# A helical minibinder against Yersinia acylphosphatase

The target is acylphosphatase from Yersinia enterocolitica serotype O:8 / biotype 1B, a small enzyme that hydrolyses acyl phosphates.

Target sequence: MAKVCIAAYVYGVVQGVGFRYSTQRQALALGVTGYARNCDDGSVEVVAYGEQQAVEQLMEWIKQGGPRGARVDRLLTEPYPATPFETFKIRY

Starting binder, 89 residues: EMSPNMTLAQAEIELRDLLYHVERTEGFSDEESLEILRAFQRLLNIYERIMARTSEGSEEFERARRDYRYVLEKYQEFLRRFRESLRRR

In silico complex, binder last:
């Protein structure tokens, strides 16, 4: 399977509840690289690179609400330039 | 990337994110623990910079000072636990 890269913008109660850190753990377990960053509008940007199935699994985990304590109200995705990140990082 | 001009409100969100994760996660790998320690150090730096650019005694300065002391306490607690885990191996 070809690798894919997407940017996901996650809206809801997603800042201050460990969302980026939990997403990082989930991504590493799936072999997905990229980053998660808190945005000024209260959303979280998740850039994910990896096998299509693994990236889809990460997005589904997010759609289902991510970690306990978070609430995901909306998830918007778009293609991202294919960027082979080395790992999955928290960005600030 | 760390923002040198992160606001107090942004820093407090970062603090809540980190502590929420640390307090609710069981079992960290060594790599995860080192990343967490670096995140604590980054927050200490951020709060130091907020205090340096605000008036001593102001509401913002005093909140940053309180947050700094709390972050330092949590950092030292996490560091002790990490060092203990290393000694057992």

The site on the target comprises the loop from Q15 to G18, a helix bearing R20 and Y21, strand residues including N38, K89 and I90, and the loop residues D40 and Y92. All structures and binding effects described here are predicted by computation rather than measured. Each mutant is made from, and compared with, the incumbent, meaning the best design so far.

(1) The likely effect of I13L/D17Y is that predicted binding gets much weaker. In the binder's first helix, D17 hydrogen-bonds to the backbone of target G16, V17 and G18 and to N38, and forms a salt bridge with R20. Tyrosine merely rests against target G18 and Y21, while binder residue 13 moves from target Q15 to V17 in a different pose. Losing the carboxylate is the probable cause, though the changes are not separated.

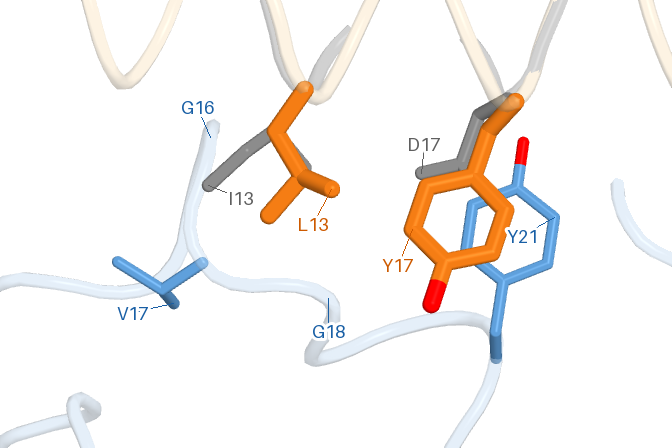
I13L/D17Y near target G16, V17, G18 and Y21, with the old binder laid onto the new pose, old side chains gray, new ones orange and target residues blue. Each close-up shows one of several predicted models, with close polar atoms joined by dashes; only those that persist from model to model count as bonds in the text.

(2) The computed verdict on H21L is greatly reduced binding. This first-helix histidine lies against target Y21 and R25, whereas leucine keeps only Y21. A flat, polar ring appears to fit here better than a branched hydrocarbon.

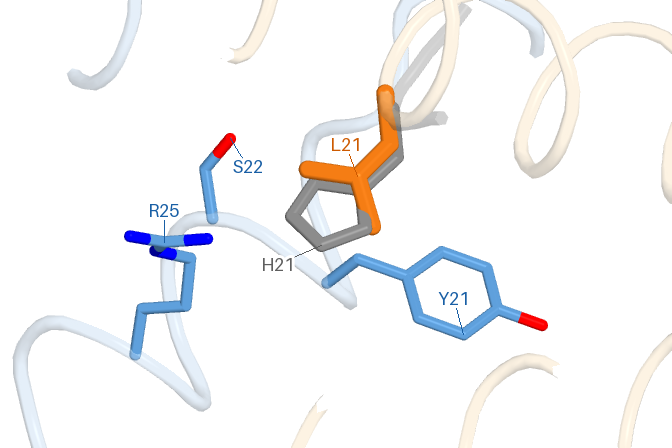
H21L beside target Y21, S22 and R25.

(3) By prediction, D17T/L18I may render the binder far less potent at binding than the incumbent. Beforehand, D17 holds the target loop and its neighbour L18 touches target Y21; the mutant cannot be placed reliably. Threonine lacks aspartate's charge, and both new residues are β-branched, which helices tend to disfavor.

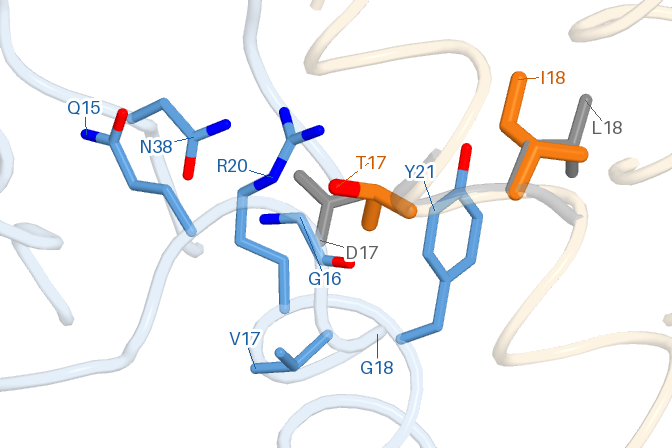
D17T/L18I laid onto the earlier pose, near target Q15 to G18, R20, Y21 and N38.

(4) The expected effect of I13Y/D17V is much weaker binding. The binder adopts another pose, with residue 13 leaving target Q15 for G16 and G18, and valine only grazing target R20 and Y92. A nonpolar side chain cannot accept hydrogen bonds from backbone amides, which again suggests a need for D17.

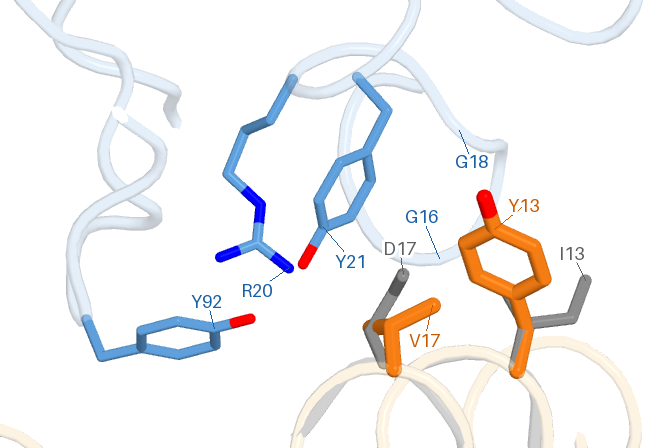
I13Y/D17V near target G16, G18, R20 and Y92, with the old binder laid onto the new pose.

(5) The predicted verdict on Y20Q/E32R is sharply reduced binding. In the incumbent, Y20 covers target V17 and G18 and hydrogen-bonds to the R68 backbone, while E32, in the second helix, pairs with target R25. No dependable pose emerges for the mutant. The missing ring, a positive charge facing R25, or both could be responsible.

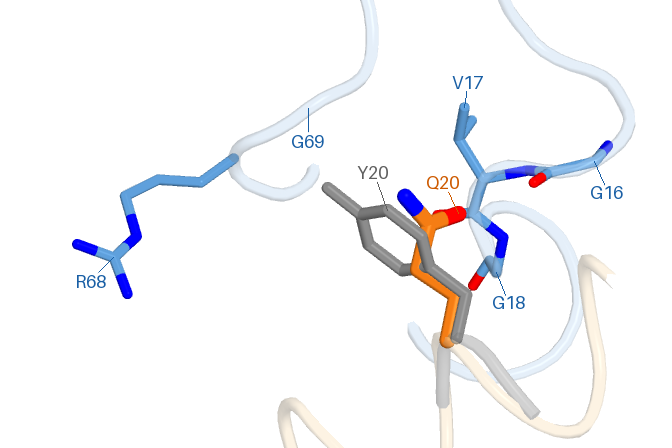
Y20Q laid onto the earlier pose, near target V17, G18 and R68.

(6) E14Y may leave the binder far less potent in modelled binding. First-helix E14 forms a salt bridge with target R20 and leans on Y92; with tyrosine, the binder's placement is uncertain. A bulky neutral ring presumably cannot replace the charge pair.

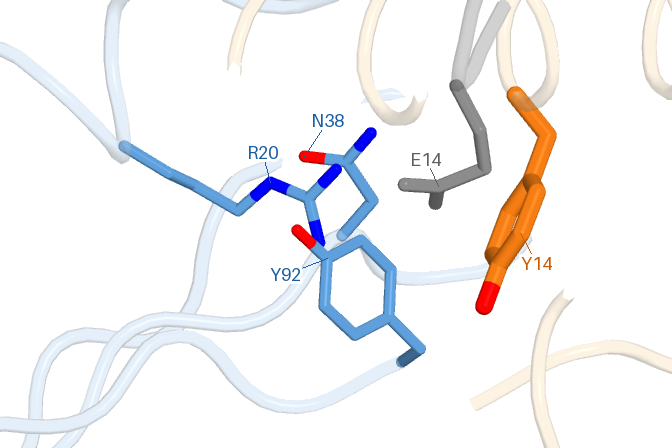
E14Y beside target R20, N38 and Y92.

(7) The likely effect of M2Y/L18F is a large fall in predicted binding. In the binder's N-terminal loop, tyrosine meets target Y92 more fully than methionine does, and F18 retains leucine's contact with target Y21. However, binder E35 loses its hydrogen bond to target Q24, and binder R42 loses its hold on Y92. The larger rings may be accommodated at the second helix's expense.

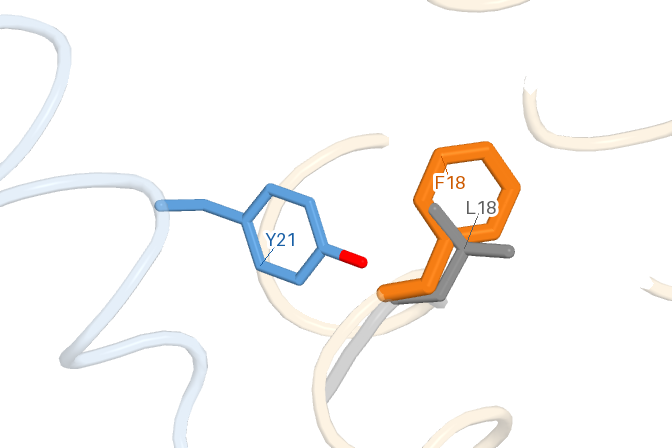
L18F beside target Y21.

(8) The computed verdict on I13A is improved binding, and this mutant becomes the incumbent. Alanine still touches target Q15, but the pose shifts. Binder Q10 gains a hydrogen bond to the target D40 backbone, and E14 takes over from D17 in bonding to target N38. Binder E14 and L18 give up contact with target Y92 and Y21, respectively. The smaller side chain plausibly lets the helix settle more favorably.

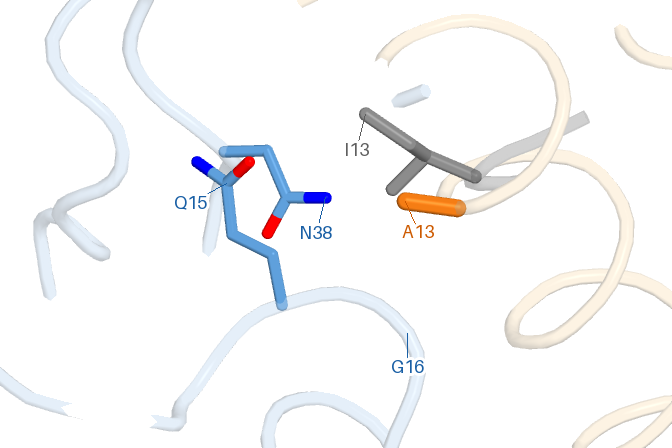
I13A beside target Q15, G16 and N38.

(9) E14T/R24I is predicted to render the binder far less potent at binding. In the incumbent's first helix, E14 engages target R20 and N38, while R24 lies against target Y21 and makes a backbone hydrogen bond to it. The mutant has no trustworthy placement. Short, neutral threonine probably cannot do glutamate's work, although R24I may contribute.

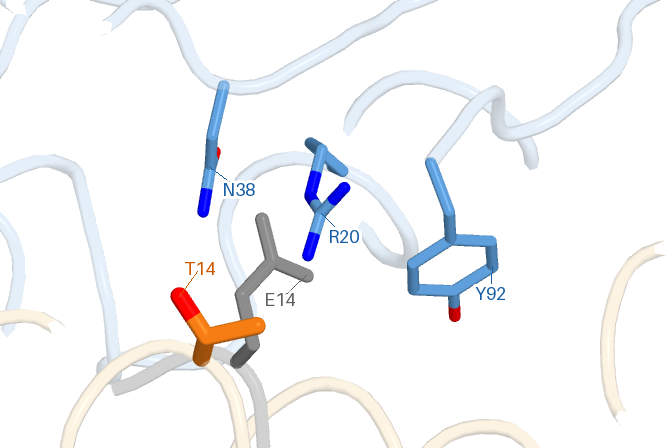
E14T beside target R20, N38 and Y92.

(10) The expected effect of A39Y is that binding gets much weaker. Alanine and tyrosine both contact target Y92 from the second helix, but binder E35 loses touch with target K89. The ring may crowd a space suited to a methyl group.

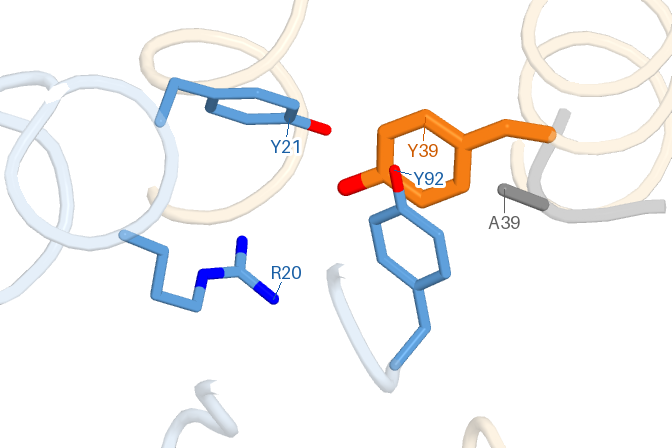
A39Y beside target R20, Y21 and Y92.

(11) The modelled verdict on I36V is reduced binding. Second-helix I36 just brushes target Y92; valine makes no lasting target contact, and binder E35 again parts from target K89. Even marginal packing may help position this helix.

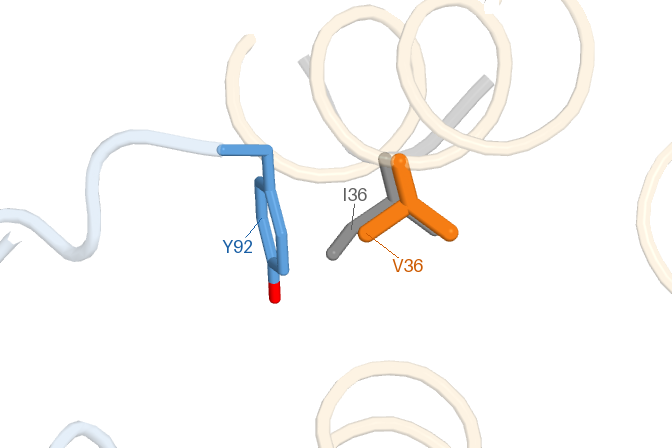
I36V near target Y92.

(12) By prediction, S3N/T25A may make the binder more potent at binding, and both changes join I13A in the incumbent. In the N-terminal loop, serine only skims target D40, whereas the longer asparagine rests against it and forms a hydrogen bond. Binder loop residue 25 hardly meets target Y21 in either form. Binder D17 also regains target N38, and Y20 gains contact with target V17. Neither change can be credited alone.

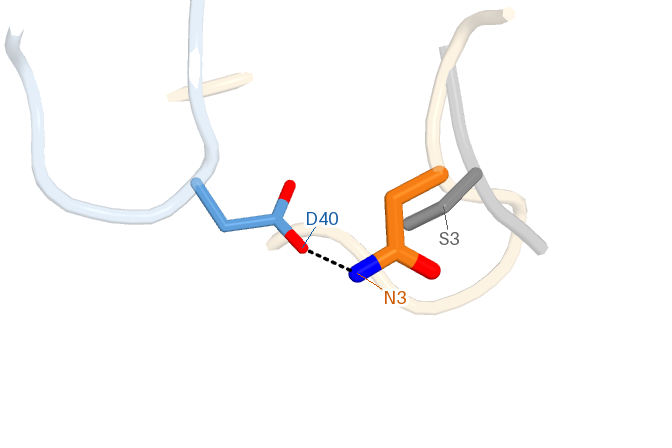
S3N beside target D40.

(13) The likely effect of M2L/H21P is much weaker predicted binding. In the current pose, H21 nestles among target Y21, I90 and Y92 and hydrogen-bonds to Y92. Proline keeps only Y21, and binder D17 loses its salt bridge to target R20. Binder L2 preserves contact with Y92 and I36 gains it, so suspicion falls on proline, which removes the polar ring and may distort the helix.

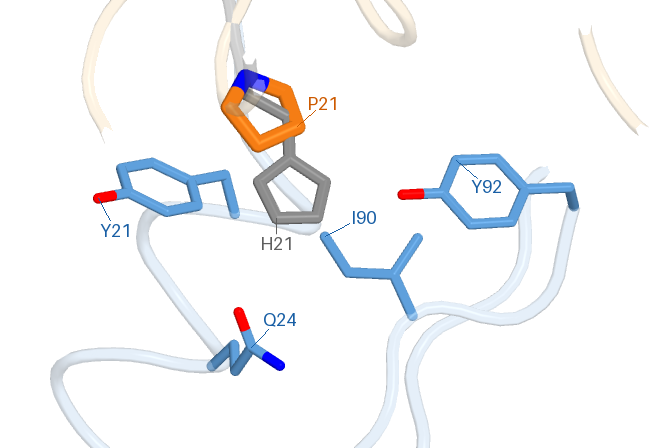
H21P beside target Y21, Q24, I90 and Y92.

(14) The computed verdict on Y20E/E31H is greatly reduced binding. Binder Y20 spans target V17, G18 and Y21, and second-helix E31 pairs with target K89; the mutant finds no convincing pose. Aromatic packing and a charge pair are removed together, and either loss could matter.

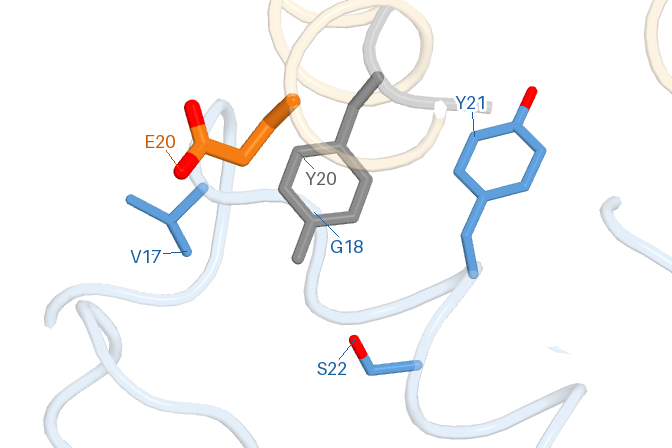
Y20E beside target V17, G18, Y21 and S22.

(15) R24Y/D67N is expected to leave the binder about equally potent at binding, and the incumbent stays. Like arginine, Y24 lies against target Y21, and it adds a backbone hydrogen bond. Binder A25 also closes on Y21, but Y20 loses target V17, perhaps offsetting the gains. Residue 67, in the binder's third helix, has no persistent target contact in either form.

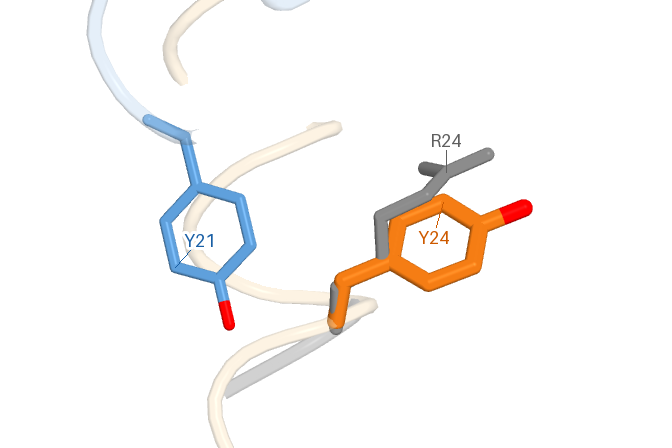
R24Y beside target Y21.

(16) The predicted effect of E14T alone is much weaker binding. The salt bridge to target R20 and hydrogen bond to N38 vanish without replacement, and binder Y20 slips off target V17. This isolates position 14, where glutamate's reach and charge seem essential.

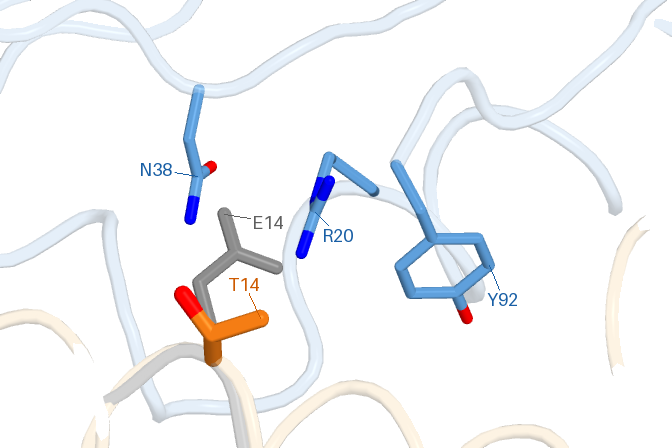
E14T with target R20, N38 and Y92.

(17) The modelled verdict on N3Q is essentially unchanged binding, so N3 is retained. Glutamine loses the hydrogen bond to target D40 and scarcely reaches that residue. This casts doubt on that bond as the source of the gain from S3N/T25A.

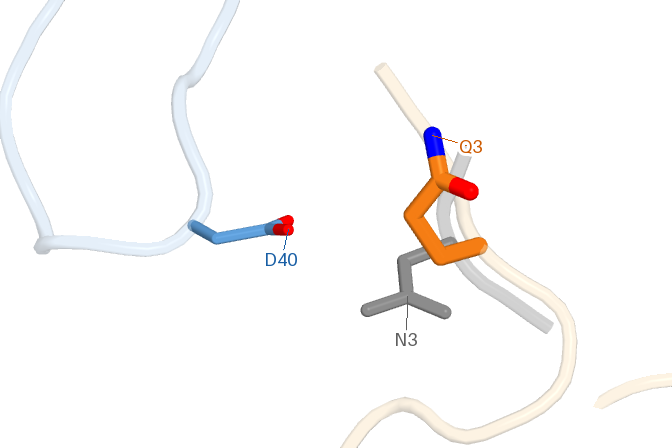
N3Q beside target D40.

(18) M2Q/N3R may render the binder less potent than the incumbent in computed binding. Glutamine keeps methionine's contact with target Y92, and arginine replaces the hydrogen bond to target D40 with a salt bridge. These contacts do not explain the decline.

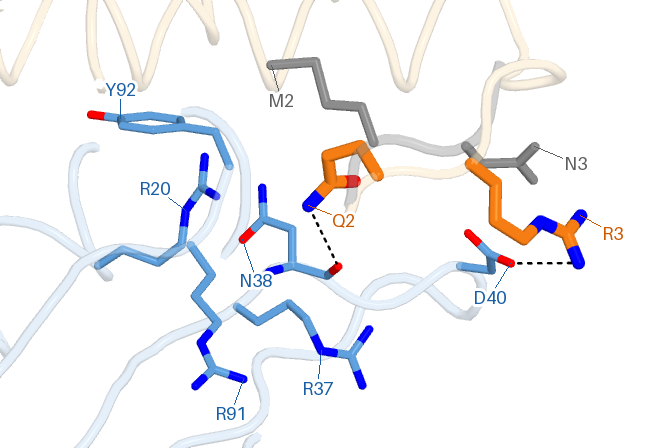
M2Q/N3R near target R37, N38, D40, R91 and Y92.

The best design overall is mutant 12, which carries S3N/I13A/T25A. It is predicted to bind far better than the starting design, with a confidently modelled interface.

Final sequence: EMNPNMTLAQAEAELRDLLYHVERAEGFSDEESLEILRAFQRLLNIYERIMARTSEGSEEFERARRDYRYVLEKYQEFLRRFRESLRRR

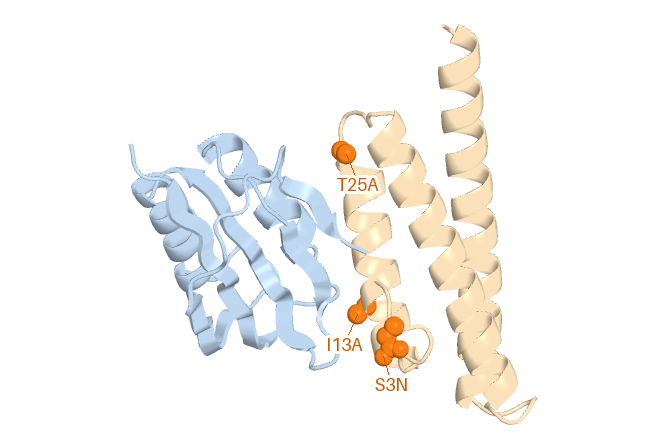
The final complex, with the target pale blue, the binder pale orange and the S3N, I13A and T25A side chains as orange spheres.

For this target, the predictions favor a helix presenting carboxylates at positions 14 and 17. Both engage target R20 and N38, and D17 also holds the backbone from G16 to G18. They favor rings further along that helix, with Y20 over target V17, G18 and Y21, and H21 among target Y21, I90 and Y92. Single changes support E14 and H21, whereas the case for D17 and Y20 rests on paired ones.

Around this core, the predictions favor alanine at binder positions 13 and 39 and isoleucine over valine at 36, with glutamates at 31 and 35 facing target K89. Binder position 3 accepts asparagine or glutamine alongside A25, and position 24 appears to accept arginine or tyrosine. The changes to avoid are neutralizing the central acids, removing the rings, putting proline in the first helix, and adding bulk at position 39 or, less certainly, at 13 and 18.